The target was a bacterial lysozyme inhibitor LprI-like N-terminal domain-containing protein.

Target sequence: MKKLLPIMLTVISLSASATEDPLDCENAFTTIDMNRCAAIERDAARVEMERYLNASLAHNAHDPELIEAIKQAQQDWEQYADSHCKSVYTLWRDGTIRGVMGISCQIETLQQRTHDLWANFLTYMDNTPAVLPEPKR

Starting antibody Fv: VH: QITLKESGPTLVKPTQTLTLTCTFSGFSLSNRAFGMSWIRQPPGKALEWLASILFDLFNYNNPSLKSRLTVTKDTSKNQVVLTMTNMDPVDTATYYCARIYLSPKYGSYLDVWGQGTLVTVSS VL: DIQMTQSPSSLSTSVGDRVTITCRASQGISSDLAWYQQKPGKAPKLLIYAASRLQSGVASRFSGSGSGTDFTFTISSLQPEDVATYFCQQTLTFLYTFGQGTKLEIK

Folding the sequences together gives this model.
């Protein structure tokens, strides 16, 4: 009985096939799959931005006034990024590509913020190596 | 005003690597409404899509050729580059670059094409 | 892959005639279809997008219709400069596929 692959495993496989194909981002040619793949990239870009933010705060922990300024700027940046990317989504509201355009906007704002954090708070005025590598834009 | 031009070798020997450059003007690939495709046409035959770049996120290769194809862009030079390895006489074709326009309402289409460059693969 | 089957493969007709070319998709593609004109020795030129919308700068004698799987391209009154090969393309997916083409000649 256990050696006969349960009909439930076959049914689970058929249910997975009936609801959604496995995601393959090398072959994401539909906007549905593109949205899913873009969301993965956005989530990764957010993790990376948070890593650079946390490093910026840790590296400057001796300067409470700077820490507070960085945190305020981050909060303002979050609000700006949200409203800006909503405007991009609104521009594309009539098309099936609207999700990809909105998510691409989010990725770009995250990557730019990551680079800004690095450039301002994680580099030195001389040839001392930066605290973290220069992020891609 | 908008132009695309393919450049590269016109004669390639079997097994060599082909590198073609599409140089464009009148628009920017920083504009997310635009992408770029490479398409080829063997003499007297149908068009075959090779590869595309869309945004910074999507770099697609034709699955039947994907191990042979690399597409990159250089936004500072307004260039998109196709590299195709292990060329064979069956790859003899006119190679085009074409701009993808992503319409907010009407899907995608290839709205501007380069003049094309004939690449002959022979001994 | 979404296969595009185009017919006829060639067509010879007279100036002033109405020309009709068909394109069939192997699965539903909504209205995500483009038509291109390719004159001998030249690159393709976009004529129609979204099945029925005329590209800017394209003569009004060209038109397209259809949705789903069956599409039609029409030249209302053939002109001498319309001698070319005409291709359809599905644009539903980014795995672009093209019809085999229709060679149009004047008798």
């Amino acid at each position: 009985m256990k050696k006969l692959l349960p009909i439930m495993l076959t049914v689970i496989s058929l249910s997975a096939s009936a609801t959604e194909d496995p995601l393959d981002c090398e072959n994401a040619f539909t906007t549905i799959d593109m949205n899913r793949c873009a969301a993965i990239e956005r989530d990764a870009a957010r993790v990376e931005m948070e890593r650079y933010l946390n490093a910026s705060l840790a590296h400057n922990a001796h300067d409470p006034e700077l820490i507070e300024a960085i945190k305020q700027a981050q909060q303002d940046w979050e609000q700006y990024a949200d409203s800006h990317c909503k405007s991009v989504y609104t521009l594309w509201r009539d098309g099936t590509i609207r999700g990809v355009m909105g998510i691409s906007c989010q990725i770009e704002t995250l990557q730019q913020r990551t680079h800004d954090l690095w450039a301002n708070f994680l580099t030195y005025m001389d040839n001392t190596p930066a605290v973290l590598p220069e992020p891609k834009r | 005003q908008i132009t695309l031009k393919e450049s590269g070798p016109t004669l390639v020997k079997p097994t060599q690597t082909l590198t073609l450059t599409c140089t464009f003007s009148g628009f920017s690939l920083s504009n997310r409404a635009f992408g770029m495709s490479w398409i080829r046409q063997p003499p007297g035959k149908a068009l075959e899509w090779l590869a595309s770049i869309l945004f910074d996120l999507f770099n697609y290769n034709n699955p039947s050729l994907k191990s042979r194809l690399t597409v990159t862009k250089d936004t500072s030079k307004n260039q998109v580059v196709l590299t195709m390895t292990n060329m064979d006489p069956v790859d003899t074709a006119t190679y085009y670059c074409a701009r993808i326009y992503l319409s907010p309402k009407y899907g995608s289409y290839l709205d501007v094409w380069g003049q094309g460059t004939l690449v002959t693969v022979s001994s | 892959d979404i296969q595009m089957t185009q017919s006829p493969s060639s067509l010879s007709t007279s100036v002033g005639d109405r020309v009709t070319i068909t394109c069939r998709a192997s699965q539903g593609i909504s209205s995500d279809l483009a038509w291109y004109q390719q004159k001998p020795g030249k690159a393709p030129k976009l004529l129609i997008y979204a099945a029925s919308r005329l590209q800017s700068g394209v003569a009004s004698r060209f038109s397209g219709s259809g949705s789903g799987t069956d599409f039609t391209f029409t030249i209302s009154s053939l002109q001498p400069e319309d001698v070319a090969t005409y291709f359809c393309q599905q644009t539903l997916t980014f795995l672009y596929t093209f019809g085999q083409g229709t060679k149009l000649e004047i008798k």

All structures and binding effects described here were predicted by computation, and none was measured.

## Design 1: VH 32 and 58

The first design put valine in place of VH Arg32, in CDR-H1, and isoleucine in place of VH Phe58, in CDR-H2 (numbering is sequential along each chain). The starting Fv served as the parent sequence and could not be placed reliably on the target, so its contacts were unknown. For binding, the pair was predicted to be detrimental. The variant's pose was also uncertain, leaving the loss unexplained.

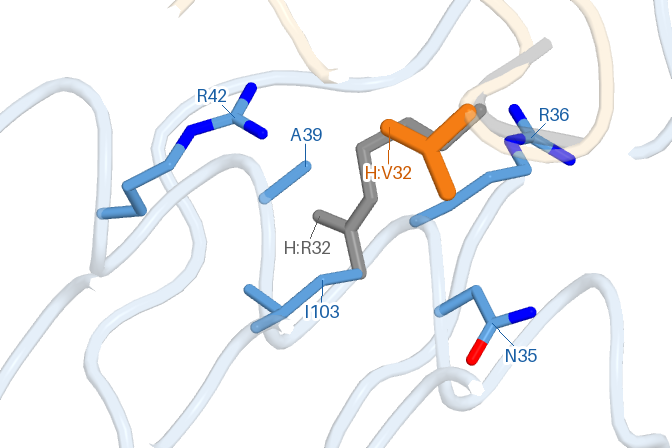
Valine (orange) in place of VH Arg32 (gray), with the parent laid onto the new pose and target Asn35, Arg36, Ala39, Arg42 and Ile103 in blue. Each close-up shows one of several predicted models, with close polar atoms joined by dashes; the description keeps to bonds found in a majority of the models.

## Design 2: VH 102 and VL 94

Isoleucine went in place of VH Leu102, in CDR-H3, and tryptophan in place of VL Phe94, in CDR-L3. As a variant of the parent sequence, this was a weaker predicted binder. Both positions stayed hydrophobic, so shape or size may have mattered, but no dependable pose showed how.

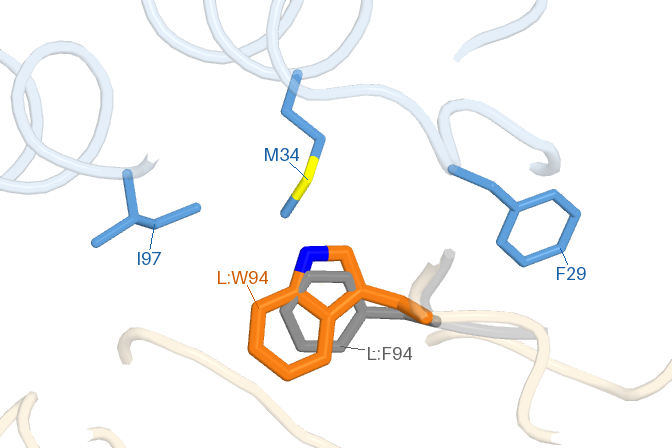
Tryptophan in place of VL Phe94, with target Phe29, Met34 and Ile97.

## Design 3: VH 32 and 58

This design had glycine in place of VH Arg32 and tyrosine in place of VH Phe58. When the binder carried both, its computed affinity fell, and its placement remained unclear. The cost could have come from the lost charge, a more flexible loop or the added hydroxyl.

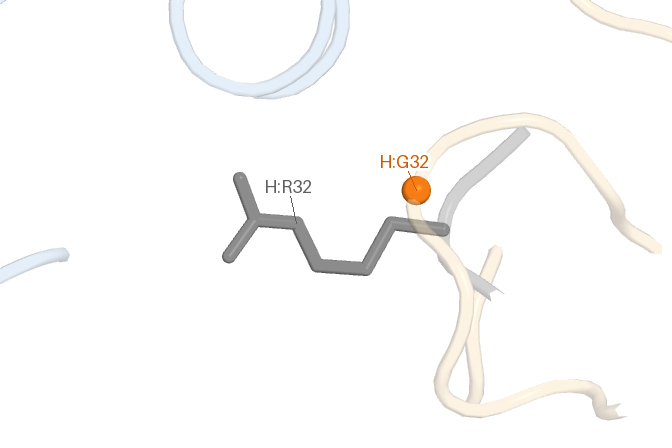
Glycine in place of VH Arg32, with the parent laid onto the new pose and no target residue near enough to draw.

## Design 4: VH 57 and 58

Aspartate in place of VH Leu57 and arginine in place of VH Phe58 put charges at two hydrophobic positions in CDR-H2. Set against the parent sequence, the variant was modelled to bind more weakly. No contacts could be assigned, though the loss of nonpolar surface was a plausible cause.

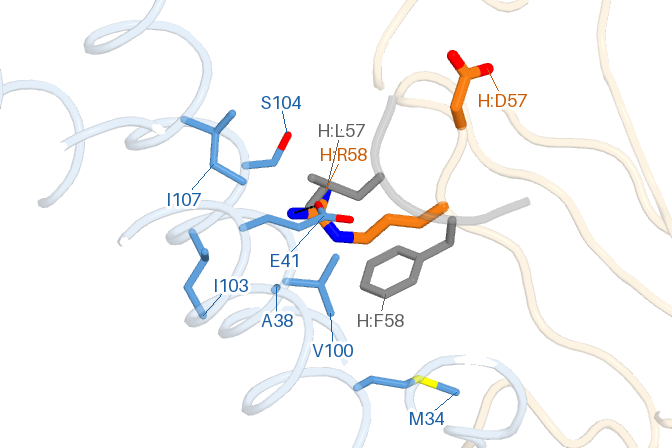
Aspartate in place of VH Leu57 and arginine in place of VH Phe58, with target residues including Met34, Ala38, Glu41 and Ile107.

## Design 5: VH 57 and 102

Aspartate in place of VH Leu57 was next paired with isoleucine in place of VH Leu102. The computed effect on binding was detrimental, again without a trustworthy pose. Each edit had now appeared in two weaker designs, but neither had been tested alone.

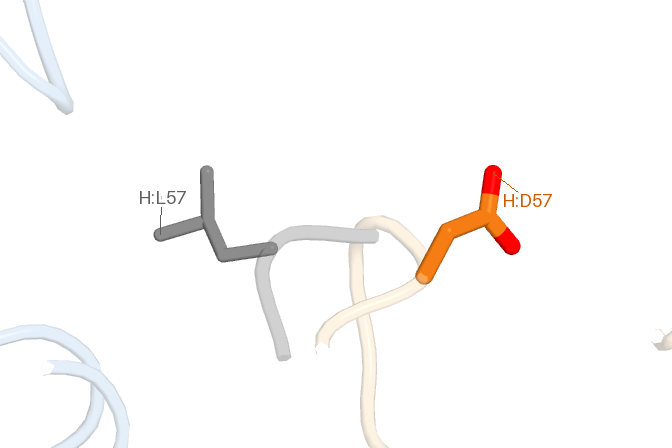
Aspartate in place of VH Leu57, with the parent laid onto the new pose and no target residue within drawing range.

## Design 6: VH 102 and VL 94

Valine in place of VH Leu102 shortened one side chain, and tyrosine in place of VL Phe94 added a hydroxyl to another. This variant was a weaker predicted binder than the parent sequence. Its contacts were unresolved. Like isoleucine, valine branches next to the backbone, which may have suited position 102 poorly, although the partner edits could equally have been responsible.

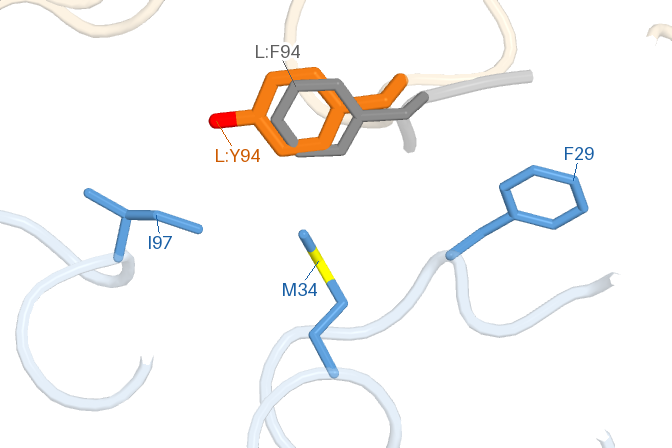
Tyrosine in place of VL Phe94, with target Phe29, Met34 and Ile97.

## Design 7: VH 32

The sole edit was lysine in place of VH Arg32. With lysine in the binder, the expected affinity held about steady, and the parent sequence was retained. The pose stayed uncertain, but one long, positively charged side chain seemed able to stand in for another.

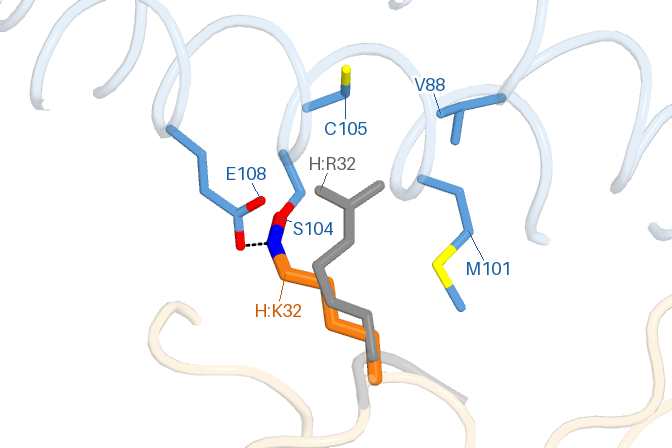
Lysine in place of VH Arg32, with target Val88, Met101, Ser104, Cys105 and Glu108.

## Design 8: VH 32

Leucine in place of VH Arg32 offered a shorter, uncharged side chain. Against the parent sequence, the variant was predicted to bind more weakly. It had no reliable placement, but the contrast with lysine suggested that this position needed positive charge, reach or both. The designs containing valine and glycine there fitted that reading.

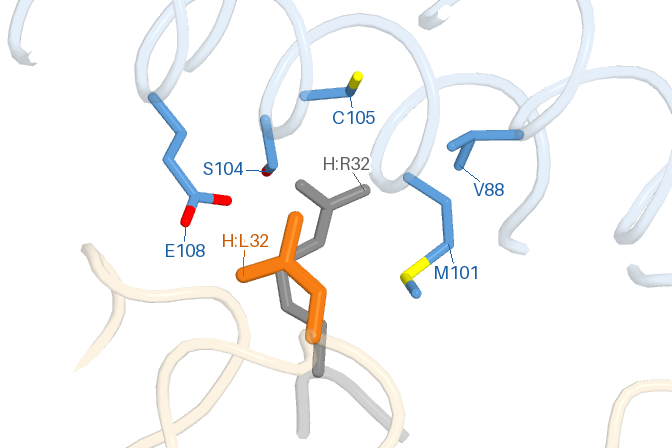
Leucine in place of VH Arg32, with target Val88, Met101, Ser104, Cys105 and Glu108.

## Design 9: VH 55

Tryptophan in place of VH Phe55 enlarged an aromatic side chain in CDR-H2. For binding to the target, the edit was modelled as detrimental. The double ring may have been too bulky, though the structure was too uncertain to show a clash.

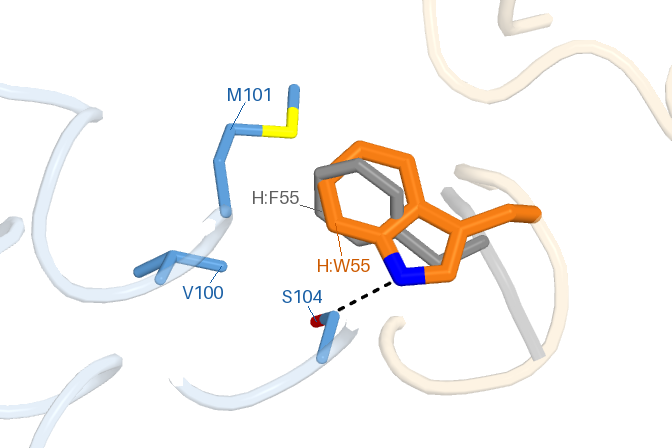
Tryptophan in place of VH Phe55, with target Val100, Met101 and Ser104.

## Design 10: VH 104 and VL 94

Arginine in place of VH Pro104, in CDR-H3, and lysine in place of VL Phe94 added two positive charges. The variant was predicted to be about as effective a binder as the parent sequence, and was not carried forward. No clear pose emerged. Both edits may have been harmless, or one may have offset the other.

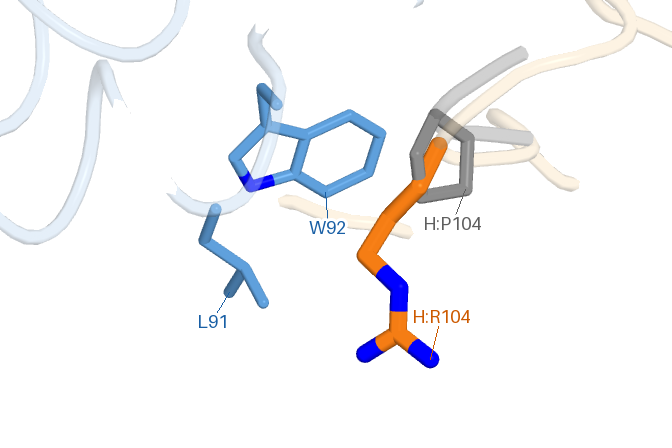
Arginine in place of VH Pro104, with target Leu91 and Trp92.

## Design 11: VH 107

Serine went in place of VH Gly107, a CDR-H3 residue whose contacts were likewise unknown. When the binder carried this edit, its predicted affinity rose, and the design became the parent sequence.

The complex now had a pose definite enough to interpret, yet VH Ser107 only grazed target Thr96, too little contact to explain the gain. Serine allows fewer backbone conformations than glycine, so it may have steadied the loop in a shape that suited the target.

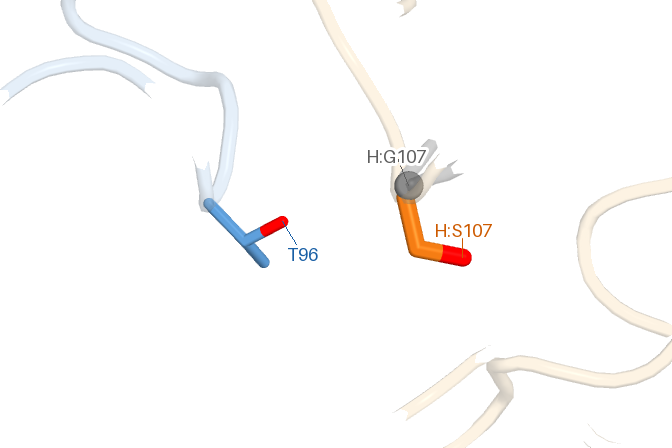
Serine in place of VH Gly107, with target Thr96.

## Design 12: VH 32 and 102

This design put tyrosine in place of VH Arg32 and phenylalanine in place of VH Leu102. In the new parent sequence, the arginine formed a salt bridge with target Glu108, hydrogen-bonded to the backbone of target Met101, and lay against target Met101, Ser104 and Cys105. The leucine rested on target Trp92 and Met101.

Compared with the parent sequence, the variant was computed to bind far more weakly. It no longer had a reliable pose. Tyrosine could not replace the salt bridge, and phenylalanine may have crowded the leucine's site, but their shares of the loss could not be separated.

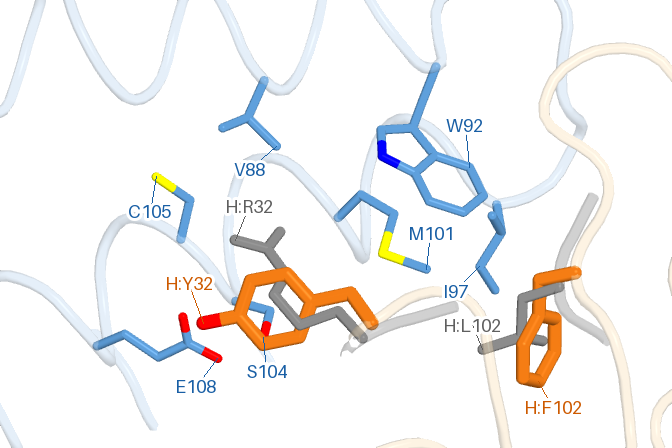
Tyrosine in place of VH Arg32 and phenylalanine in place of VH Leu102, laid onto the parent's pose, with target residues including Trp92, Ile97, Met101 and Glu108.

## Design 13: VH 32 and VL 95

Leucine in place of VH Arg32 came with tryptophan in place of VL Leu95, in CDR-L3. The arginine had paired with target Glu108, and VL Leu95 had touched target Phe29. For predicted binding, the combination was severely detrimental. The binder could not be placed with confidence. Leucine at VH 32 had already been unfavorable alone, so the missing salt bridge probably contributed, and extra bulk beside target Phe29 may have added to the cost.

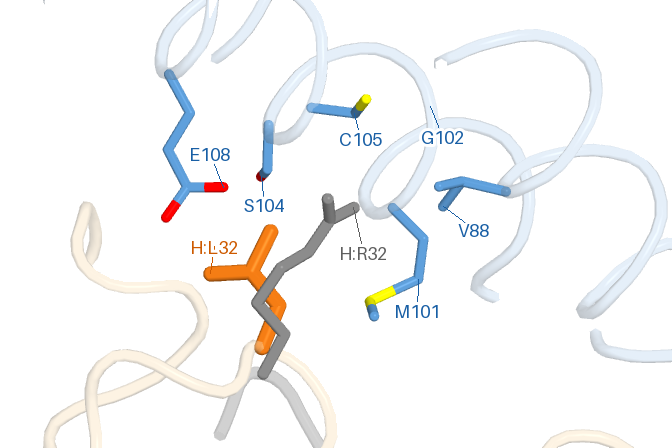
Leucine in place of VH Arg32, with target residues including Met101, Ser104, Cys105 and Glu108.

## Design 14: VH 58 and 60

Glycine in place of VH Phe58 and leucine in place of VH Tyr60 removed two rings from CDR-H2. The phenylalanine had contacted target Met34 and Val100. The tyrosine had lain against target Ala28, Phe29 and Met34, with a hydrogen bond to the Ala28 backbone. The variant was a stronger predicted binder than the parent sequence, and both edits were carried forward.

VH Gly58 made no consistent contact, and VH Leu60 kept only target Phe29. Elsewhere, VH Lys66 gained a salt bridge to target Glu26, VH Tyr106 gained a backbone hydrogen bond with target Thr96, and VH Leu57 exchanged target Ala38 for Val100. VH Phe55 lost target Val100, and VH Arg32 lost its hydrogen bond to target Met101. The smaller side chains may have let the interface settle differently, but neither edit could be credited alone.

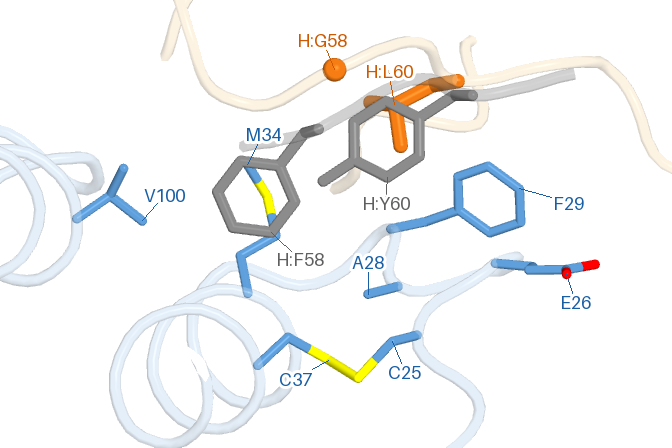
Glycine in place of VH Phe58 and leucine in place of VH Tyr60, with target residues including Ala28, Phe29, Met34 and Val100.

## Design 15: VH 58 and 104

Phenylalanine returned in place of VH Gly58, alongside arginine in place of VH Pro104. The glycine had lacked a steady partner, while the proline had rested on target Trp92 and shared a backbone hydrogen bond with target Gly95. With both edits in the binder, its modelled affinity rose, and this design became the parent sequence.

VH Phe58 now packed against target Met34 and Cys37. VH Arg104 kept the proline's contacts and also reached target Leu91. VH Phe55 picked up target Met34 and Ile97, and VH Arg32 gained a hydrogen bond to target Ser104. Contacts were lost between VH Leu57 and target Val100, VH Tyr106 and target Thr96, and VL Phe94 and target Ile97. Better coverage of nonpolar surface was a likely reason for the gain, since the new arginine packed without forming a salt bridge, but either edit could have driven it.

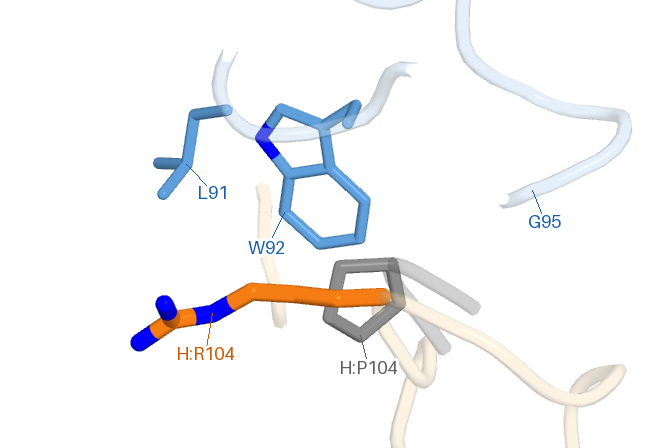
Arginine in place of VH Pro104, with target Leu91, Trp92 and Gly95.

## Design 16: VH 55 and 58

Leucine went in place of VH Phe55, which had spanned target Met34, Ile97, Val100 and Met101, and histidine in place of VH Phe58, which had covered target Met34 and Cys37. Next to the parent sequence, the variant was expected to bind more weakly.

VH Leu55 retained only target Met101, and VH His58 merely brushed target Cys25, Glu26 and Glu41. VL Phe94 regained target Ile97, but VH Arg32, Ala33 and Leu57 lost their packing against target Ser104, Trp92 and Ala38, respectively. A smaller side chain and a more polar ring probably covered this hydrophobic patch less well than two phenylalanines.

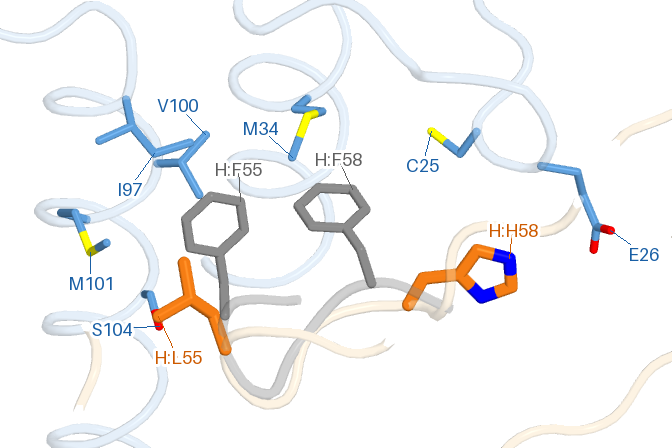
Leucine in place of VH Phe55 and histidine in place of VH Phe58, with target residues including Glu26, Met34, Ile97, Val100 and Met101.

## Design 17: VH 32 and VL 95

Lysine in place of VH Arg32 was paired with isoleucine in place of VL Leu95. The arginine had touched target Met101, hydrogen-bonded to target Ser104 and formed the salt bridge with target Glu108, while the leucine had met target Phe29. For binding, the pair was predicted to be detrimental, and the parent sequence stood.

VH Lys32 preserved those interactions, adding packing against target Glu108 and a hydrogen bond to the backbone of target Ser104. VL Ile95 still touched target Phe29, but VL Thr93 no longer did. These contacts did not clearly explain the loss. Lysine alone had been neutral in an earlier background, which tentatively pointed to the isoleucine disturbing CDR-L3.

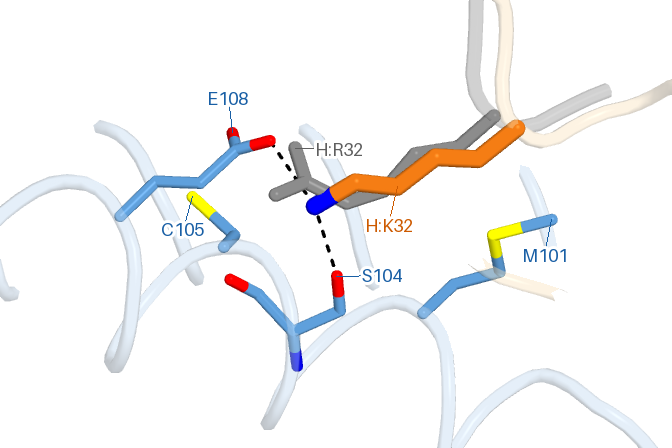
Lysine in place of VH Arg32, with target Met101, Ser104, Cys105 and Glu108.

## What the predictions favored

Design 15 was the best overall, with far better predicted binding than the starting Fv and a moderately confident interface. It carried leucine in place of VH Tyr60, arginine in place of VH Pro104 and serine in place of VH Gly107.

Its sequence: VH: QITLKESGPTLVKPTQTLTLTCTFSGFSLSNRAFGMSWIRQPPGKALEWLASILFDLFNLNNPSLKSRLTVTKDTSKNQVVLTMTNMDPVDTATYYCARIYLSRKYSSYLDVWGQGTLVTVSS VL: DIQMTQSPSSLSTSVGDRVTITCRASQGISSDLAWYQQKPGKAPKLLIYAASRLQSGVASRFSGSGSGTDFTFTISSLQPEDVATYFCQQTLTFLYTFGQGTKLEIK

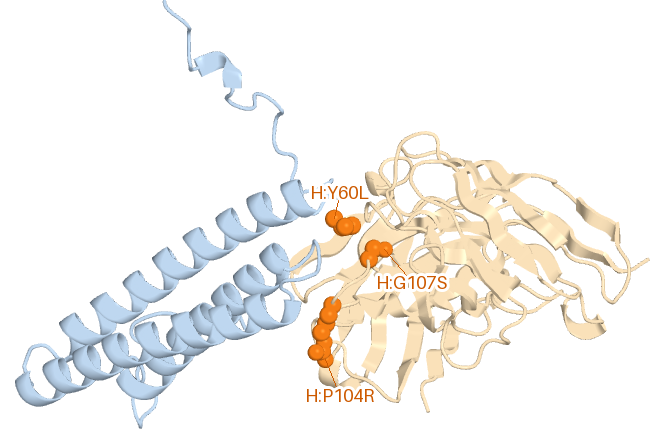
The whole final complex, with the target pale blue, the binder pale orange and side chains that differ from the start as orange spheres.

The predictions favored a largely hydrophobic interface with a charged anchor. Target Phe29, on a loop, was surrounded by VH Trp49, Leu60 and Pro63 and by VL Thr93, Phe94 and Leu95, with VL Phe94 also hydrogen-bonding to its backbone. Phenylalanines at VH 55 and 58 covered the patch around target Met34, and VH Leu57 met target Ala38, Glu41 and Ile107. The anchor was a long, positive side chain at VH 32, facing target Glu108, with arginine the safer choice.

In CDR-H3, the predictions favored serine over glycine at VH 107, the only gain traced to a single edit. Leucine at VH 102 lay against target Ile97, and arginine at VH 104 reached target Leu91 and Trp92 while keeping the backbone bond to target Gly95. That arginine, like VH Leu60, was supported only as part of a pair.

The clearest choices to avoid were leucine at VH 32 and tryptophan at VH 55, each of which lowered predicted binding alone. On the weaker evidence of paired edits, the predictions also disfavored other uncharged residues at VH 32, leucine at VH 55, aspartate at VH 57, polar side chains or isoleucine at VH 58, and reshaping the hydrophobic side chains at VH 102, VL 94 and VL 95.